# Side-chain substitutions in a minibinder against ribonuclease VapC

The target was ribonuclease VapC from Alphaproteobacteria.

Target sequence: MIVIDASLALDLVLVTRDAKEIMARLNATDRAMAAPEVFDLEILQTIRRLRLSGSIDETRVDAAMGVFLSVPVERYSHAPLRRRIWDLRQNLTAYDAAYFALAEMLDAPLWTRDRKFAAVPGHVARVEIL

Starting minibinder sequence: EERKRFESLEEKIKIYKKFIKALKKLKYEIIKEYDKKAEEDGDFDEEELLAKIEVVEMMLDYWEKQVEKYIEKEEEEER

Co-folded model of the target and the binder:
């Protein structure tokens, strides 16, 4: 099991050049992807902005939306994470803390494109910047 | 551990096939963009579009292999 955040998933859904390295790591580990439920809202917000801006071809955005809706990520409820999310409040927003708390609960690495996650103290999640 | 998992081999196969279908559609749209830009006699980032196609093909290869593994397991369990 690996926990992924929205930054990493967007590289896969939008098929960025960086997705090549992500797929190489996924192929080598052969582990299922997991995320907290807030993950879906974060990705939907980004795709919504792309669709409404008109800066990207709409059929490409609609195809990317189809990829997102079917991506095989196992979603986890926030309910068992609430105490740990609260305990992380000094260094993380609740939204970010959900990923750290899930990674700790699953004893799984947290894969992210967001370099700010590497410097966060006060947790035992295994953060990997890709 | 508190997680949601795909509950059966049949359900996993169905989910992965749906994802593969979505990836094939995305690949088609990228190829269509490549062909259109090549016809427009304009300078475009050919290498970027070809790199995107390569990534989608890596994704297809990975998940198609996962589906094959699960189908083989399902057939063994039905004997």

All structures and binding effects described here are computed estimates that only experiments could confirm.

## Round 1: E to S at position 1, W to T at position 63

With these binder substitutions, the design ranked better and became the current lead. Position 1 made no lasting contact either way. W63 had rested against target M23, M33 and P72, which T63 did not. Binder M58 gained contact with target M23 and A24, so removing the bulky ring may have let the second helix settle differently.

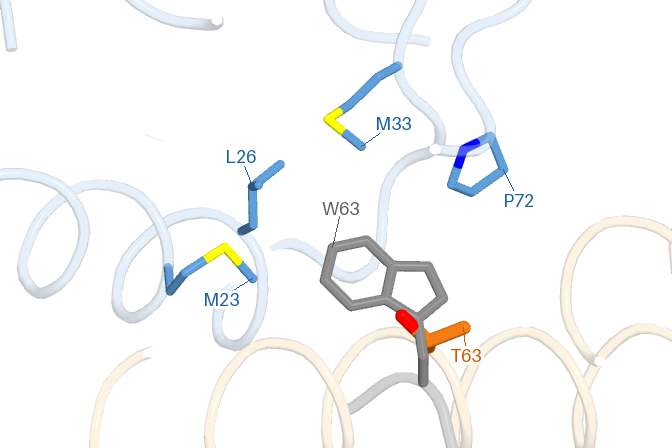
W to T at position 63 near target M23, L26, M33 and P72, with the old side chain gray, the new orange and target residues blue. Here and below, any dashes link polar atoms that lie close in one sampled model; the text follows the consensus of the predictions, so the two can differ.

## Round 2: K to S at position 52, E to K at position 54

Predicted binding was essentially unchanged, and the current lead stayed. S52 traded packing against target V15 for a hydrogen bond to its backbone, also removing a positive charge near target R60. K54 gave up the salt bridge to target K20. Either these interactions mattered little or their effects cancelled.

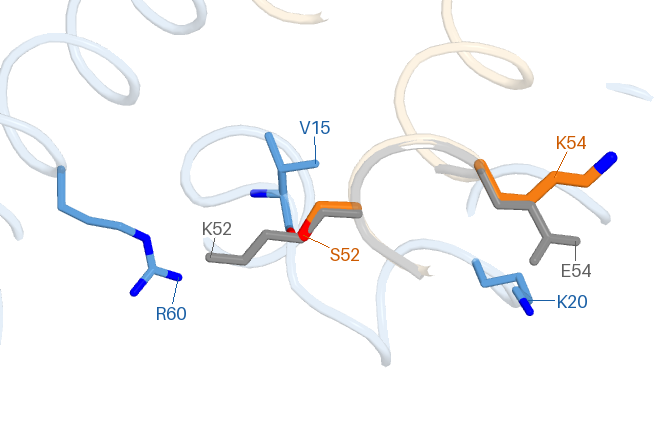
K to S at position 52 and E to K at position 54, with target V15, K20 and R60.

## Round 3: K to F at position 18, F to L at position 19

This variant was predicted to bind far worse. Position 18 stayed clear of the target. F19 had covered target V67, S70, V71 and P72, but leucine retained only S70 and P72, and the binder shifted. The smaller side chain probably covered this largely nonpolar patch too poorly.

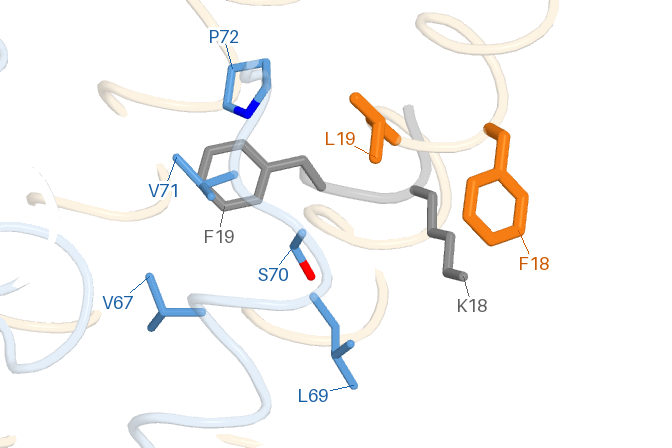
K to F at position 18 and F to L at position 19, beside target V67 and L69 to P72.

## Round 4: S to N at position 1, E to S at position 2, K to R at position 69

The predicted effect was neutral, so nothing was kept. Neither new N-terminal residue engaged the target. R69 preserved the positive charge but lost lysine's hydrogen bond to the backbone of target D30, suggesting that this bond was dispensable.

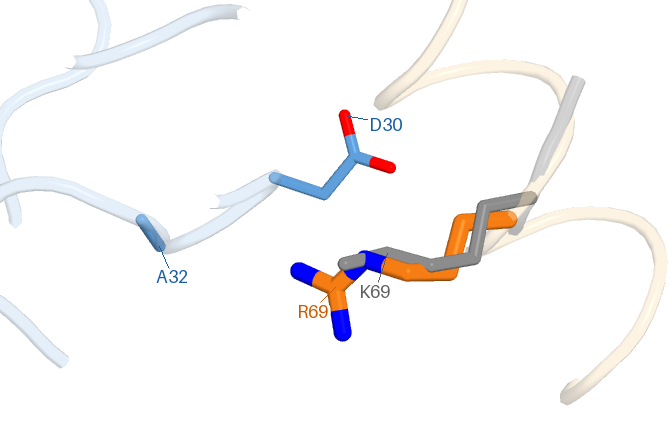
K to R at position 69, near target D30 and A32.

## Round 5: I to T at position 15, L to K at position 26, M to Y at position 58

The design ranked much worse. T15 lay against target S70 instead of P72, and K26 lost leucine's light contact with target V15, A63 and V67. Y58 still met target M23 and A24, but no longer K20. Reduced nonpolar packing was a plausible cause, though no single substitution could be blamed.

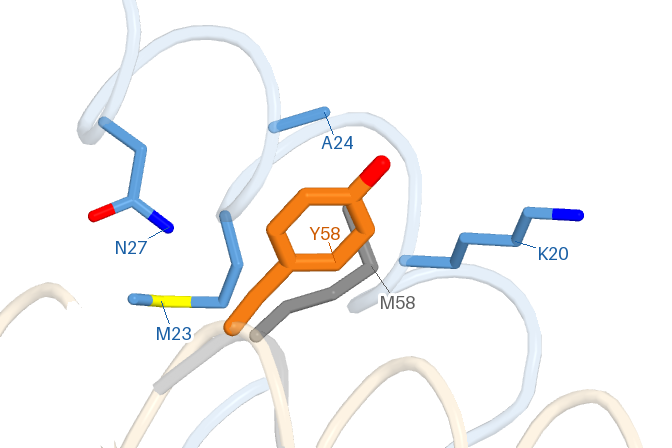
M to Y at position 58, with target K20, M23, A24 and N27.

## Round 6: F to I at position 19, D to E at position 45, E to Y at position 54

The predicted effect was strongly negative. Like leucine earlier, I19 missed target V67 and V71. E45 lost a faint contact with target R17, and Y54 lay against target K20 without a salt bridge. Since that bridge had seemed expendable in round 2, the missing phenyl ring was the likelier cause.

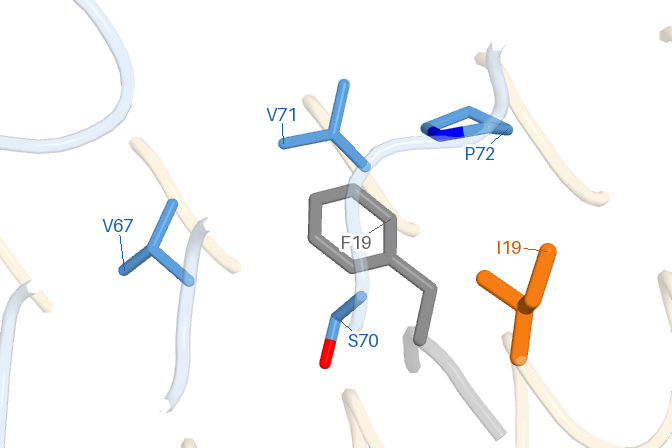
F to I at position 19, facing target V67, S70, V71 and P72.

## Round 7: L to F at position 26, K to N at position 69

By the model, this design was less likely to bind. F26 pressed more fully against target V15 and A63 than leucine had, while N69 hydrogen-bonded to target D30 in place of lysine's bond to its backbone. These contacts did not explain the decline.

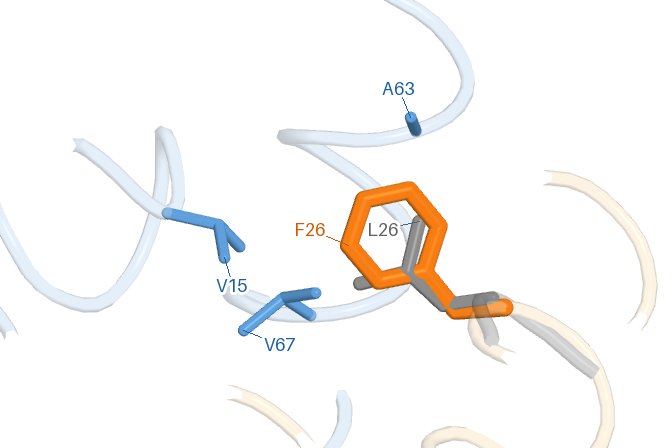
L to F at position 26, near target V15, A63 and V67.

## Round 8: F to M at position 19, E to M at position 54

The pair ranked far worse. M19 reached the same target residues as phenylalanine, and M54 touched target K20 without the charge pairing. Binder I15 lost target P72, and binder M58 lost target K20. A flexible chain may have been a poor substitute for a flat, rigid ring, even with the same neighbours.

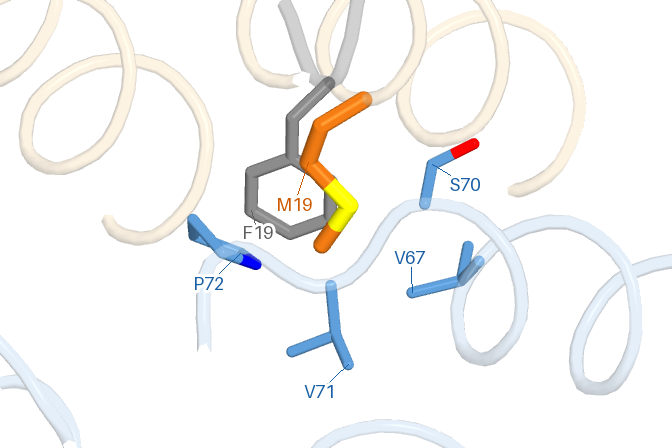
F to M at position 19, against target V67, S70, V71 and P72.

## Round 9: R to V at position 3, V to Y at position 55

Binding was predicted to be much worse. V3 only grazed the target. Y55 kept valine's contacts with target V15, A19 and K20, extended to M23 and L12, and hydrogen-bonded to the L12 backbone. However, binder M59 lost its contact with target L12, suggesting that the large ring crowded a site suited to valine.

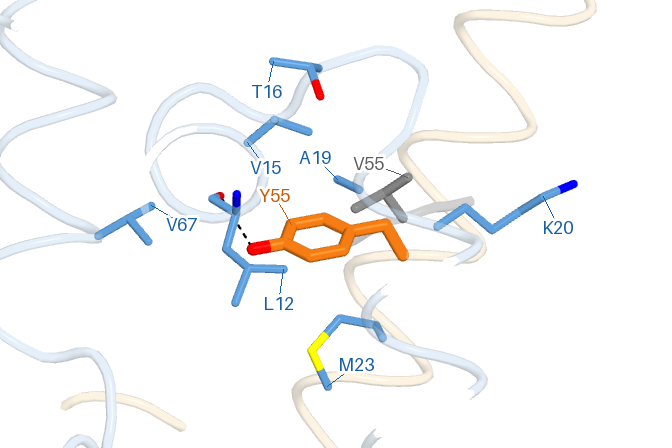
V to Y at position 55, among target L12, V15, A19, K20 and M23.

## Round 10: I to P at position 15, E to L at position 47, Y to R at position 70

The ranking hardly moved, and the current lead was retained. P15 only brushed target P72, where isoleucine had packed. L47 lost a marginal contact with target R17, and R70 skimmed target A32 as tyrosine had. These positions appeared peripheral.

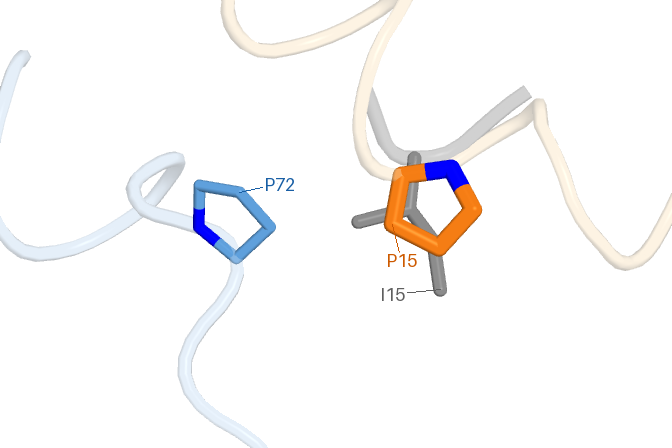
I to P at position 15, beside target P72.

## Round 11: E to D at position 2, I to E at position 15, D to L at position 61

The model found this variant about as likely to bind, and it was set aside. D2 made no lasting contact, while E15 still rested on target P72 despite its charge. L61 packed against target N27, and binder K65 gained a hydrogen bond to that residue's backbone, without evident net benefit.

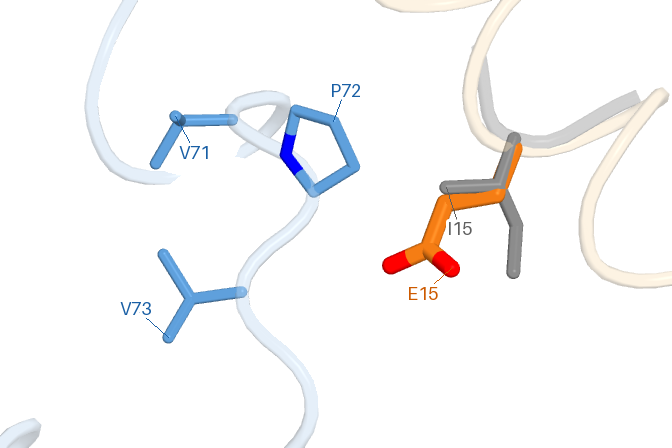
I to E at position 15, near target V71, P72 and V73.

## Round 12: I to Q at position 15, E to G at position 48, M to Q at position 59

This combination ranked far worse. Q15 kept target P72 and hydrogen-bonded to the backbone of target V71. G48 abolished the salt bridge to target R17, and glycine tends to destabilize helices. Q59 still touched target M23 but exchanged packing against target L12 for a bond to its backbone, perhaps at the cost of burying a polar group.

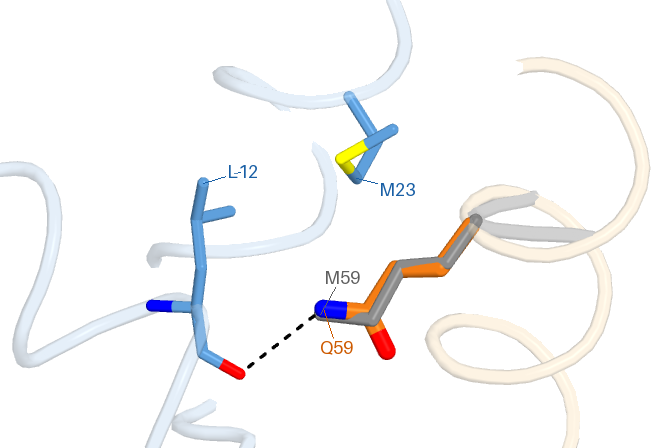
M to Q at position 59, with target L12 and M23.

## Round 13: E to Y at position 48, Y to F at position 62, Y to H at position 70

The predicted effect was sharply negative. Y48 replaced the salt bridge to target R17 with packing and hydrogen-bonded to target R60, while H70 lost a slight contact. F62 still lay against target M23, L26 and N27 but lost the hydrogen bonds to N27 and the R31 backbone. The missing hydroxyl may have contributed, although it was never tested alone.

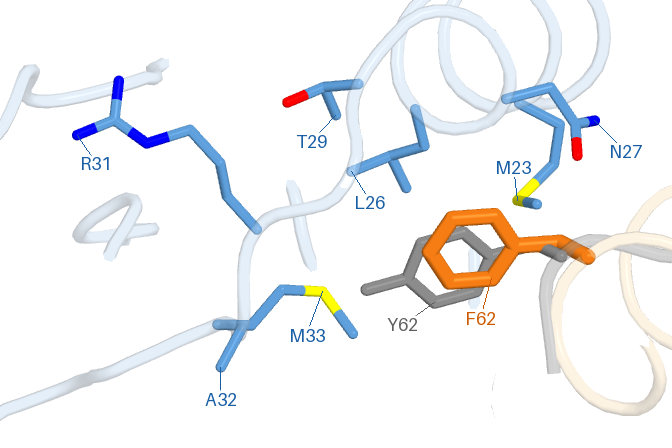
Y to F at position 62, among target M23, L26, N27 and R31.

## Round 14: F to H at position 19, V to T at position 56, K to D at position 69

The design was predicted to bind worse. H19 hydrogen-bonded to the backbone of target S70 but lost V67 and V71, and the binder moved. T56 lost a light contact with target V15, and D69 put a negative charge beside target D30. Both the more polar ring and charge repulsion could have hurt.

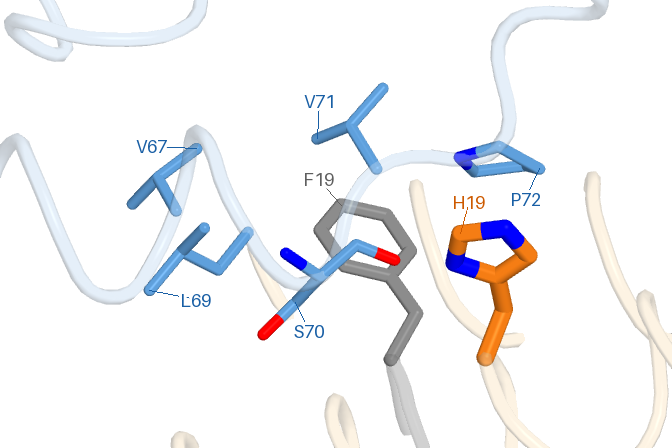
F to H at position 19, beside target V67 and L69 to P72.

## Round 15: D to L at position 61, Q to Y at position 66, Y to L at position 70

The variant ranked much worse. L61 again met target N27, and L70 made no lasting contact. Y66 abandoned glutamine's hydrogen bonds to target D30, instead lying on A32 and bonding to E74. Because L61 and another replacement at position 70 had been tolerated, the bulky Y66 was the main suspect.

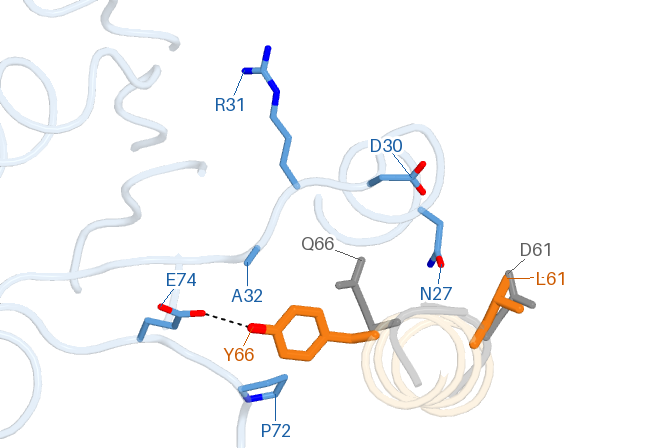
D to L at position 61 and Q to Y at position 66, with target N27, D30, A32 and E74.

## Round 16: E to R at position 2, D to K at position 61, Q to M at position 66

The predicted effect was positive, and this design became the current lead. R2 made no lasting contact. K61 packed against target N27 and binder K65 bonded to its backbone, as in the neutral round 11. M66 replaced hydrogen bonds to target D30 with packing along D30, R31 and A32. Its flexible chain may have suited this loop, though credit belonged to the substitutions jointly.

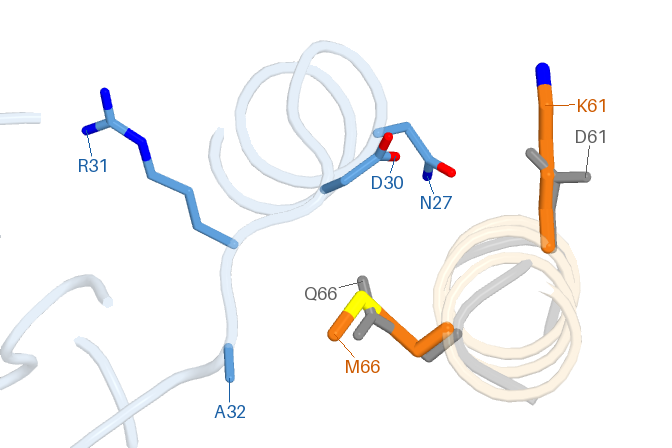
D to K at position 61 and Q to M at position 66, with target N27, D30, R31 and A32.

## Round 17: F to R at position 19, K to Q at position 52

The design ranked worse than the new lead. Q52 kept contact with target V15 and removed the charge near target R60. R19 lost target V67 and V71 and approached the like-charged target R75, and the binder shifted. Poorer coverage and repulsion probably outweighed any relief at position 52.

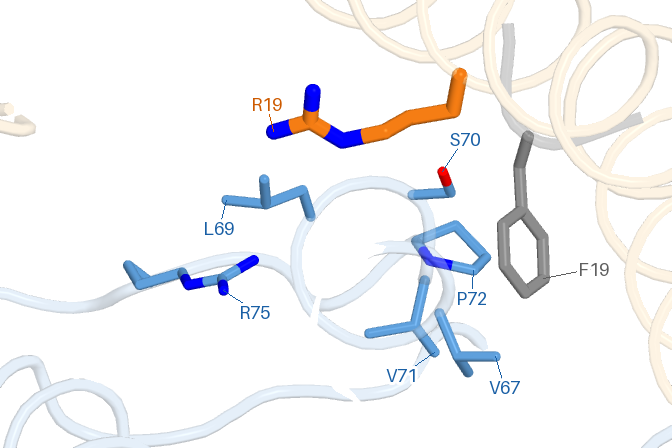
F to R at position 19, near target V67, S70, V71, P72 and R75.

## Round 18: F to R at position 19, K to Q at position 52, V to T at position 55

This design was far less likely to bind than the current lead, by the model. Q52 behaved as before, and R19 reached target V71 but remained near R75. T55 kept target V15 and A19 while losing K20. As the only difference from round 17, threonine appeared to deepen the loss, perhaps by placing a hydroxyl in a nonpolar site.

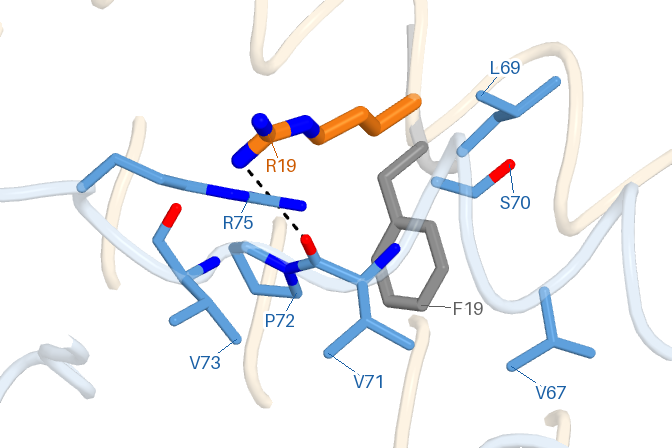
F to R at position 19, with target V67, V71, P72 and R75.

## Round 19: Y to Q at position 16, F to L at position 19

The pair was predicted to bind far worse. Q16 kept tyrosine's contact with target P72. L19 touched target V67 and S70 but lost V71 and P72, again suggesting that leucine could not span the patch.

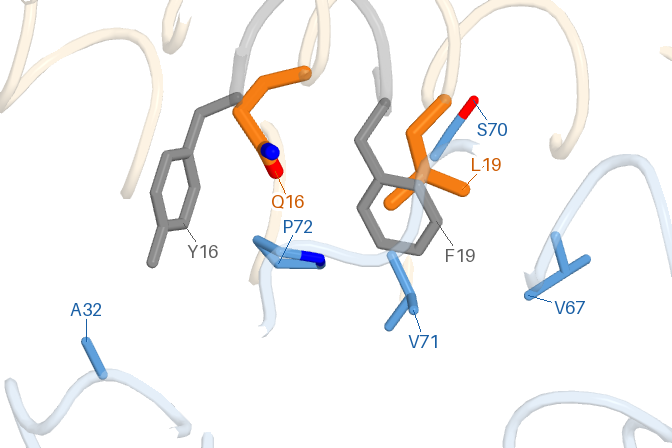
Y to Q at position 16 and F to L at position 19, with target V67, S70, V71 and P72.

## The final design and the target's preferences

The best design came from round 16 and ranked better than the start, with a confidently predicted interface. It carried S1 and T63 from round 1, plus R2, K61 and M66.

Final sequence: SRRKRFESLEEKIKIYKKFIKALKKLKYEIIKEYDKKAEEDGDFDEEELLAKIEVVEMMLKYTEKMVEKYIEKEEEEER

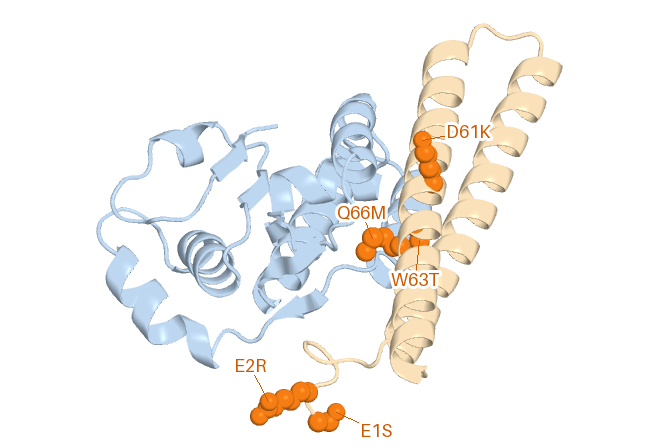
The final complex, with the target pale blue, the binder pale orange and side chains differing from the start as orange spheres.

The predictions favored phenylalanine at binder position 19, spanning target V67, S70, V71 and P72. Every design with an aliphatic, polar or charged replacement ranked worse, although each had other substitutions too. On the second helix, they favored compact, nonpolar V55 against target V15, A19 and K20, with M58 and M59 covering the surface around target M23. Y62 supplied both a ring for packing and a hydrogen bond to the target R31 backbone. Small T63, long K61 beside target N27 and flexible M66 along target D30 to A32 each arrived within an improving combination.

Binder positions 1, 2 and 15 appeared permissive. The predictions argued against bulky rings at 55 and 66 and, more tentatively, against polar groups at 55 and 59 or like charges facing target R75 and D30. Added contacts often accompanied a worse ranking, so the model seemed to favor side chains of fitting shape and polarity over those that simply reached further.